# Side-chain swaps in a nanobody against a bacterial YkuD domain-containing protein

The target, a bacterial YkuD domain-containing protein: MSNWRFTTANKLIAPNGQPWSAKSGPYGKGRLPKGQYTIGSATTISSGNKNRSYRDPSGFAWWCPIAPDFNAKRDGLGIHPDGGVPGTLGCIGLTSVNTRSAYNALRNAIGQKLVVE

The starting nanobody, numbered sequentially along its chain: QVQLVETGGGLVQAGGSLRLSCVASGGTSSINTMGWFRQAPGKERDFVAGIWLELGSPYYQDSVKGRFTISRDNAKNTVYLQMNSLKPEDTAVYYCKAESGDPPGGSGFRRVWGRGTLVTVSS

Folding the sequences together gives this model.
């Protein structure tokens, strides 16, 4: 079965080939380390004035944790909308105005593998 | 709030098996993933295995794949690590870890560690 991929061109690509533009680690200690990760349970984040770091321009906020299948030095890694706020910890931040299609795909992807290239 | 208690460690000969248990208590409804790390004397704490609790989806470090199996019983707030074909290199204190599903930078529970259980594998 094909894996999810985060490519060197900064695209998140589902196994069926669907892509989303993204970026990783523009703040702090850099890009998400290369390797295989396992996708956890994506969840929406309640409305309100907080969590702008995880909210797309359409107002939709969510977080999808990922776990490295290797010994990484960092925790708290995930995929989420890019809120444009400095200080994210090397997550994959999706740059689309509306990220709901990515959330829906990831919500059905728990336990699937993500390869960060 | 969340507390983790590991049990099941002990002395075993190479090639043998052990089953570790980690029971979570306190505000356990917020736990999203649990897992095991180990620390040998003089070494850093290394990842062993984890499991996403919602669907019981496991993930493993390569060195234990095929020998160790992580599983969970959500009704008992417990995860298990079945360790087969043990080698002297598996000797370590094994720590349980629980993480919430919340993104970084929030307040409240993010992660907690247990106190550990010693596994010694003799040759």
């Amino acid at each position: 079965m094909s894996n999810w991929r985060f490519t060197t061109a900064n695209k998140l690509i589902a196994p069926n080939g669907q892509p989303w533009s993204a970026k990783s680690g523009p703040y702090g200690k850099g890009r998400l380390p290369k390797g295989q990760y396992t996708i956890g349970s994506a969840t929406t984040i309640s409305s309100g004035n907080k969590n702008r770091s995880y909210r797309d321009p359409s107002g939709f906020a969510w977080w999808c944790p990922i776990a490295p299948d290797f010994n990484a030095k960092r925790d708290g890694l995930g995929i989420h909308p890019d809120g444009g706020v400095p200080g994210t910890l090397g997550c994959i931040g999706l740059t689309s105005v509306n990220t709901r299609s990515a959330y829906n795909a990831l919500r059905n992807a728990i336990g699937q593998k993500l390869v960060v290239e | 709030q969340v507390q983790l208690v590991e049990t099941g460690g002990g002395l075993v000969q190479a090639g043998g098996s052990l089953r570790l248990s980690c029971v979570a208590s306190g505000g356990t409804s917020s736990i999203n993933t649990m897992g095991w790390f180990r620390q040998a004397p003089g070494k850093e704490r290394d990842f062993v295995a984890g499991i996403w609790l919602e669907l019981g989806s496991p993930y493993y470090q390569d060195s234990v794949k095929g020998r160790f199996t992580i599983s969970r019983d959500n009704a008992k707030n417990t995860v298990y690590l079945q360790m087969n074909s043990l080698k002297p290199e598996d000797t370590a204190v094994y720590y349980c870890k629980a993480e919430s599903g919340d993104p970084p930078g929030g307040s409240g529970f993010r992660r907690v560690w247990g106190r550990g259980t010693l596994v010694t594998v003799s040759s």

All structures and binding changes described here were computed, not measured.

## Alanine for Pro104

With alanine in place of Pro104 in CDR3, computed binding was far weaker. The proline had rested against target Trp63 and Gly76, with a backbone hydrogen bond to target Tyr54. The mutant could not be placed reliably on the target, suggesting that the rigid ring helped shape the loop. The starting design remained the parent.

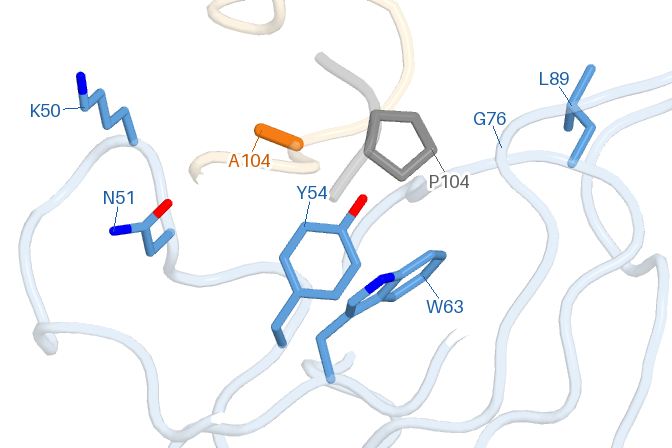
Alanine (orange) in place of Pro104 (gray), with target residues in blue, including Tyr54, Trp63 and Gly76. Throughout, dashed lines are the polar contacts of just the one model drawn; only those that persist from model to model count as bonds in the text.

## Arginine for Thr33

Arginine in place of Thr33 in CDR1 brought a predicted gain in complex formation. Threonine had made no lasting contact, whereas arginine hydrogen-bonded to the backbone of target Ile66, probably thanks to its longer reach. This mutant became the parent.

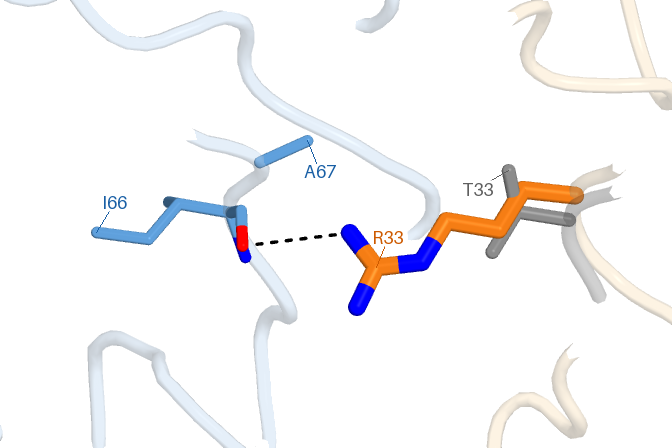
Arginine in place of Thr33, with target Ile66 and Ala67.

## Valine for Glu99, alanine for Gly101, tyrosine for Gly106

Valine, alanine and tyrosine in place of Glu99, Gly101 and Gly106 yielded a binder predicted to grip far less firmly than the parent. Within CDR3, Val99 met target Asp75, Ala101 kept the backbone bond to target Trp63, and Tyr106 lay against target Ile45 and Asn49. The whole binder shifted, however: Arg33 moved from target Ile66 to Arg74, and framework Phe47 left target Asp69 and Asn71. No single swap could be blamed.

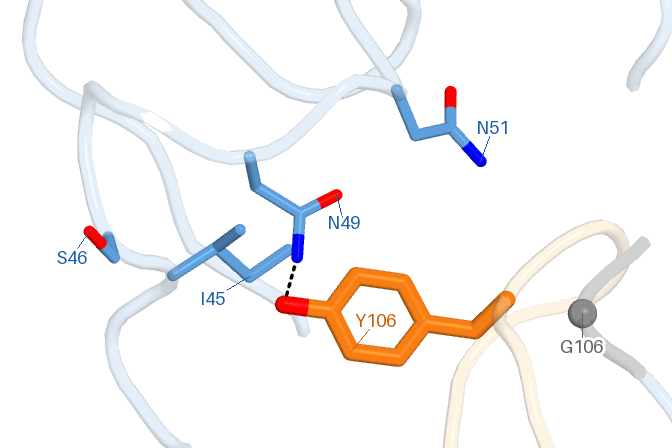
Tyrosine in place of Gly106, with target Ile45, Asn49 and Asn51.

## Glycine for Asp102

Much weaker binding was computed for glycine in place of Asp102 in CDR3. Both residues merely grazed target Trp63, so direct contacts explained little. Binder Lys97 gained a salt bridge to target Asp75, but binder Glu99 also approached that like charge. Glycine may have made the loop too flexible.

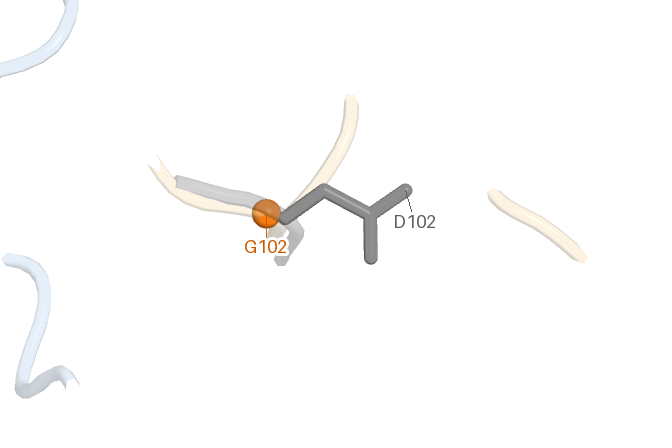
Glycine in place of Asp102, with no target residue near enough to draw.

## Alanine for Leu55, valine for Ser57, tyrosine for Gly106

For alanine, valine and tyrosine in place of Leu55, Ser57 and Gly106, the predicted consequence was a gain in binding. In CDR2, Ala55 gave up most of leucine's contact with target Ile110, and Val57, like serine, only brushed target Ile110 and Gly111.

Where glycine had skimmed target Lys50, Tyr106 settled against target Ile45, Lys50 and Tyr54 and hydrogen-bonded to the backbone of Lys50 and Asn51. That was a plausible source of the gain, although the swap was not isolated and had also appeared in a poor mutant, seated differently. All three swaps were carried forward.

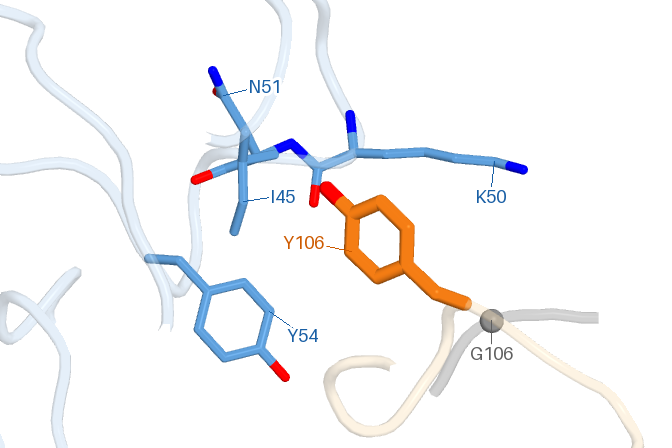
Tyrosine in place of Gly106, with target Ile45, Lys50, Asn51 and Tyr54.

## Leucine for Tyr59, tyrosine for Pro104

Leucine in place of Tyr59 and tyrosine in place of Pro104 gave a far looser predicted grip. In the parent, CDR2 Tyr59 had covered target Thr38 and Ala67, and Pro104 had fitted against target Trp63 and Gly76. No dependable arrangement emerged for the mutant. This echoed the earlier loss of that proline, though leucine may have contributed.

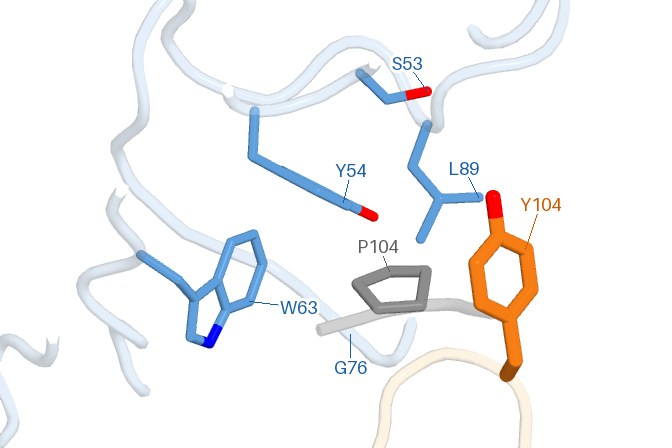
Tyrosine in place of Pro104, overlaid on the parent's pose, with target Tyr54, Trp63 and Gly76.

## Glutamate for Arg33

Computed binding fell steeply with glutamate in place of Arg33. In this parent the arginine leaned on target Ala67; glutamate found no stable partner, and framework contacts with target Asp69 and Asn71 were lost or rearranged. A shorter, negative side chain apparently suited this stretch poorly.

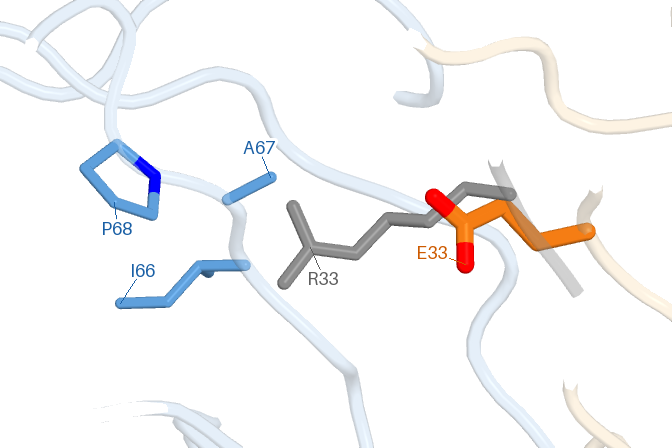
Glutamate in place of Arg33, with target Ile66, Ala67 and Pro68.

## Phenylalanine for Tyr59, lysine for Pro103

Phenylalanine in place of Tyr59 and lysine in place of Pro103 caused a large predicted loss in complex formation. Phe59 still covered target Thr38 and Ala67, and Lys103 kept proline's contacts with target Tyr54 and Trp63 while adding Ile45. Binder Tyr106, however, no longer packed against target Lys50. A charge in this hydrophobic patch may have been costly, but the missing hydroxyl was not tested separately.

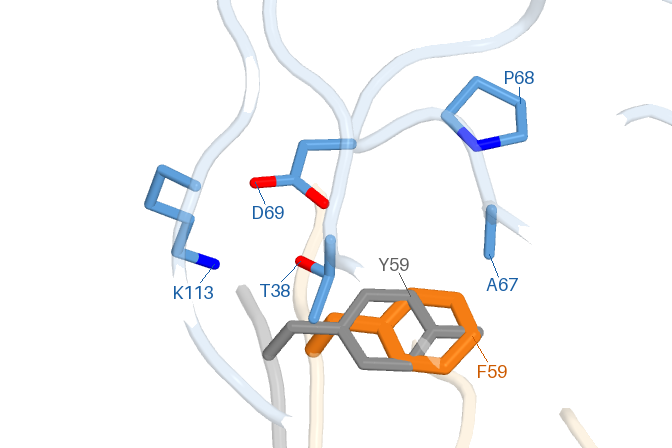
Phenylalanine in place of Tyr59, with target Thr38 and Ala67.

## Serine for Gly101, proline for Gly108

Serine in place of Gly101 and proline in place of Gly108 yielded a binder expected to hold about as firmly as the parent. Ser101 kept the backbone bond to target Trp63 and added contact with Pro65, while position 108 stayed unengaged. Contacts lost by binder Trp52 and Arg110 may have offset the addition. Neither swap was kept.

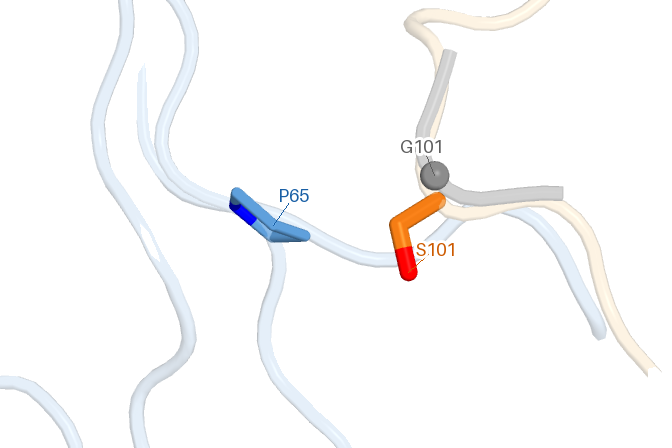
Serine in place of Gly101, with target Pro65.

## Glycine for Arg33, threonine for Gly101

Far weaker binding was computed for glycine in place of Arg33 with threonine in place of Gly101. Thr101 met target Trp63 and Pro65 as serine had, with the same losses elsewhere, while Gly33 abandoned target Ala67. The comparison pointed toward the missing arginine, without excluding a penalty from threonine's branching.

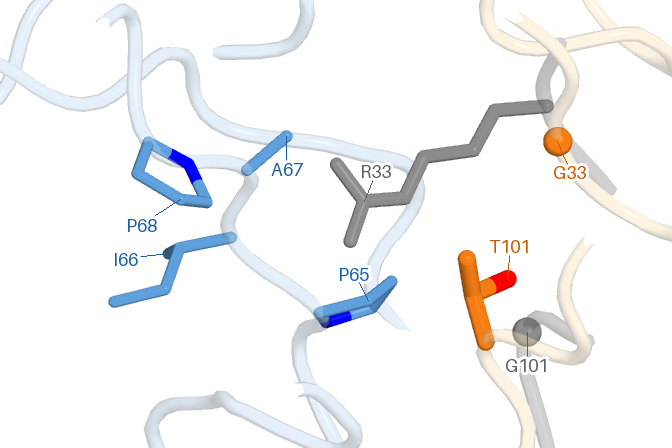
Glycine and threonine in place of Arg33 and Gly101, with target Pro65 through Pro68.

## Tyrosine for Pro103

Tyrosine in place of Pro103 led to a large loss in predicted binding. The new ring touched target Ile45 as well as Tyr54 and Trp63, but binder Arg33 left target Ala67 and the framework rearranged around target Asn71. Accommodating so large a ring may have disturbed the fit elsewhere.

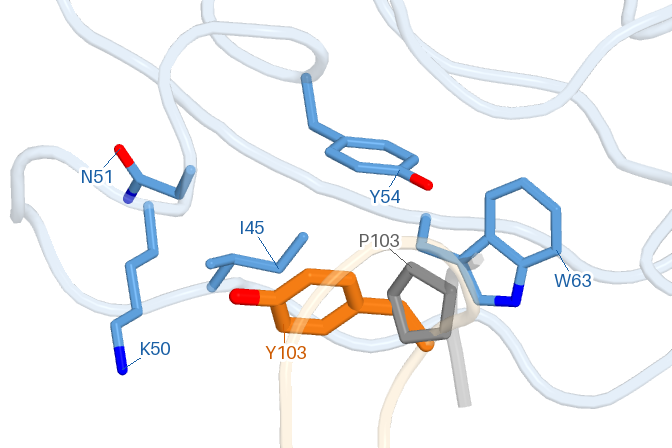
Tyrosine in place of Pro103, with target Ile45, Tyr54 and Trp63.

## Asparagine for Glu99, serine for Arg111

Asparagine in place of Glu99 and serine in place of Arg111 produced a firmer predicted grip. Glu99 had held a negative charge near target Asp75, with which Arg111 formed a salt bridge. Both new CDR3 residues hydrogen-bonded to that aspartate, so relief of repulsion and the new bonds seemingly outweighed the lost bridge. This mutant became the parent.

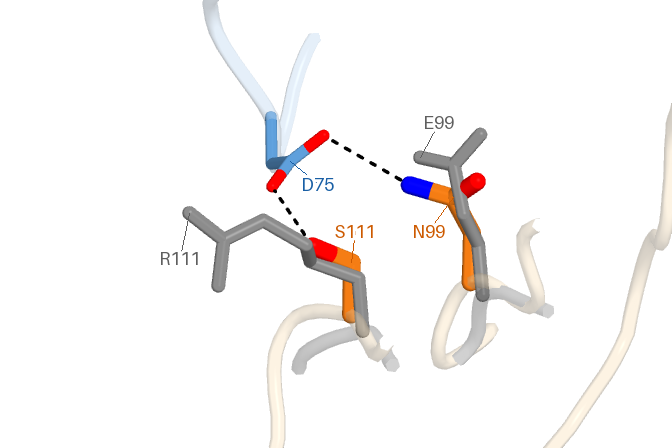
Asparagine and serine in place of Glu99 and Arg111, with target Asp75.

## Phenylalanine for Asp102, lysine for Arg110, histidine for Ser111

Computed binding weakened with phenylalanine, lysine and histidine in place of Asp102, Arg110 and Ser111. His111 preserved the hydrogen bond to target Asp75, Lys110 lost arginine's faint contact with target Asp75 and Gly76, and Phe102, like aspartate, hardly reached target Trp63. The backbone bond from binder Gly101 to Trp63 disappeared, perhaps because the swaps together reshaped the loop.

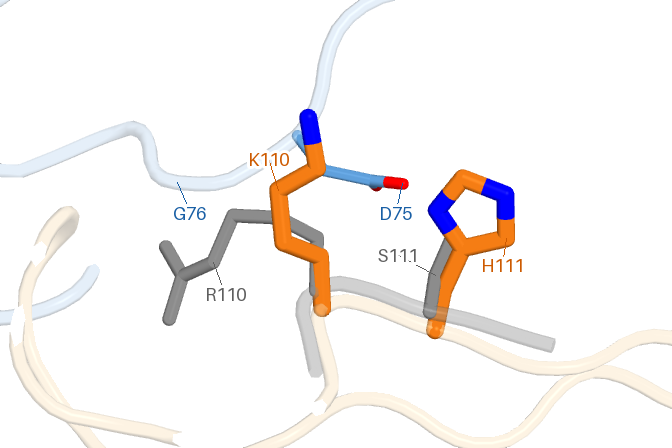
Lysine and histidine in place of Arg110 and Ser111, with target Asp75 and Gly76.

## Aspartate for Gly105

Aspartate in place of Gly105 made no appreciable difference to predicted complex formation. Glycine had only grazed target Lys50, whereas aspartate hydrogen-bonded to target Ser53 and Tyr54. Its neighbor Tyr106 lost its bonds to the target backbone, so the changes may have canceled. The parent was retained.

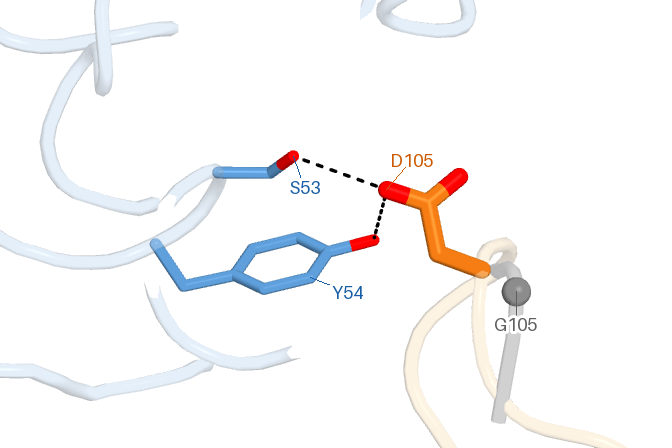
Aspartate in place of Gly105, with target Ser53 and Tyr54.

## Serine for Gly101, alanine for Pro103

Serine in place of Gly101 and alanine in place of Pro103 yielded a binder predicted to hold less firmly. Ala103 still met target Tyr54 and Trp63, but position 101 lost its backbone bond to Trp63. Serine had kept that bond earlier, so the swap at 103 may have unsettled it.

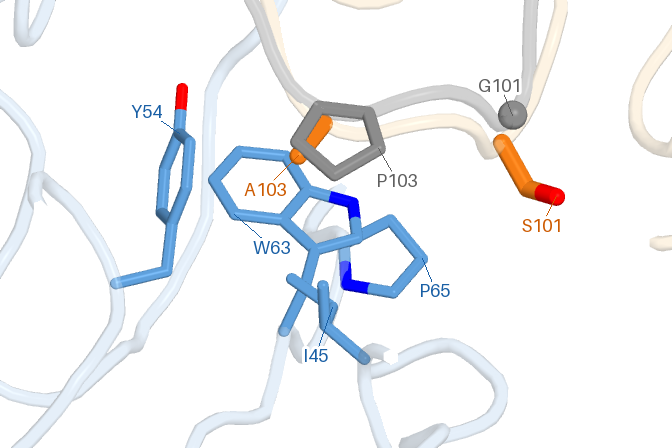
Serine and alanine in place of Gly101 and Pro103, with target Tyr54, Trp63 and Pro65.

## Lysine for Arg33, serine for Gly101, arginine for Ser111

Much weaker binding was computed for lysine, serine and arginine in place of Arg33, Gly101 and Ser111. Ser101 kept the bond to target Trp63, and Arg111 restored a salt bridge to target Asp75. Lys33 only brushed target Ile66 and Ala67, and framework Phe37 left target Asn71. Positive charge alone seemed insufficient at position 33, although the accompanying swaps left this uncertain.

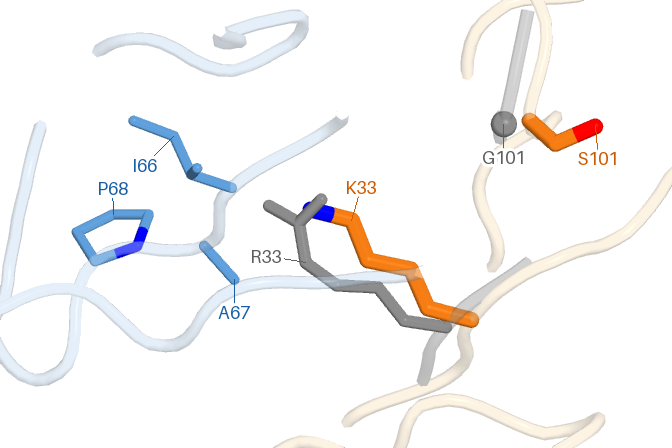
Lysine and serine in place of Arg33 and Gly101, with target Ile66, Ala67 and Pro68.

## Phenylalanine for Tyr106

Phenylalanine in place of Tyr106 left predicted complex formation essentially unchanged. The ring stayed against target Ile45, Lys50 and Tyr54, and packing against target Asn51 replaced the hydrogen bonds. The ring thus appeared to matter more than its hydroxyl. The parent kept tyrosine.

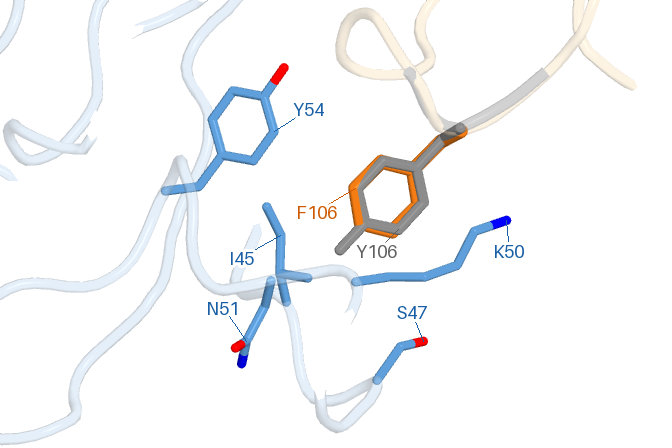
Phenylalanine in place of Tyr106, with target Ile45, Lys50, Asn51 and Tyr54.

## Leucine for Pro103

Leucine in place of Pro103 gave a predicted grip about as firm as the parent's. It kept target Tyr54 and Trp63 covered and reached Ile45, perhaps compensating for contacts lost by binder Gly101 and Tyr106. The swap was not adopted.

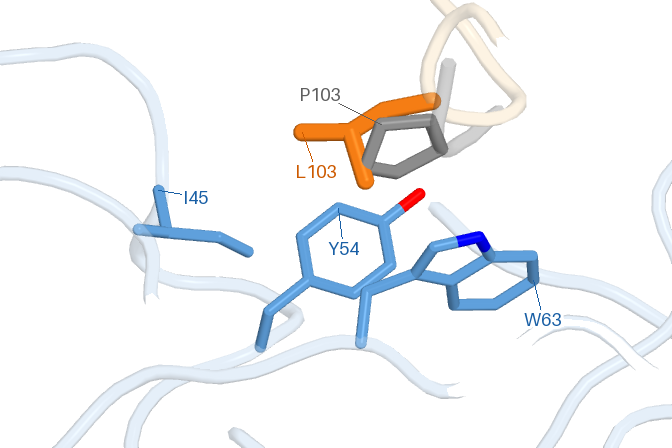
Leucine in place of Pro103, with target Ile45, Tyr54 and Trp63.

## The resulting design and the target's preferences

The best design carried Arg33, Ala55, Val57, Asn99, Tyr106 and Ser111. Its interface was modelled with confidence, and its predicted binding was far stronger than at the start.

Its sequence: QVQLVETGGGLVQAGGSLRLSCVASGGTSSINRMGWFRQAPGKERDFVAGIWLEAGVPYYQDSVKGRFTISRDNAKNTVYLQMNSLKPEDTAVYYCKANSGDPPGYSGFRSVWGRGTLVTVSS

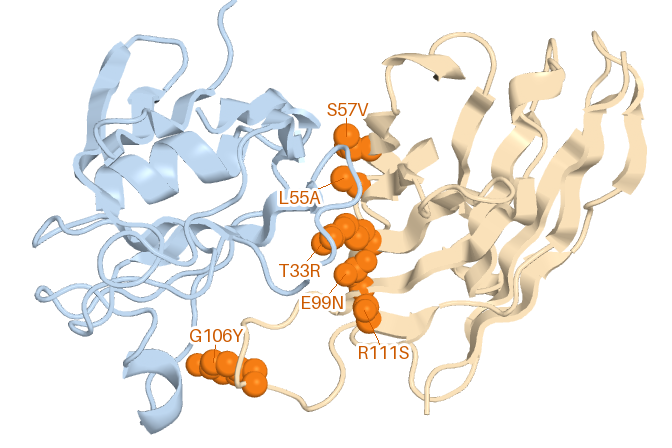
The final complex, with the target pale blue, the binder pale orange and the changed side chains as orange spheres.

The predictions favored nonpolar CDR3 side chains against target Ile45, Tyr54 and Trp63: proline at 104, proline or leucine at 103, and an aromatic ring at 106. Around target Asp75, they favored binder Lys97 with the neutral hydrogen-bonding pair Asn99 and Ser111. Arginine fared best at 33, beside target Ala67. The rest of the modelled interface rested largely on binder Trp52 and Tyr59, whose rings covered the target strands bearing Thr38 and Ala67, and on framework Phe37, Glu44, Arg45 and Phe47 along the target loop from Asp69 to Lys73.

The predictions disfavored replacing Pro104 or Arg33, glycine at 102, tyrosine at 103 and, less certainly, lysine at 103 or an acid facing target Asp75. Added local contacts often brought no predicted benefit when established ones were lost elsewhere.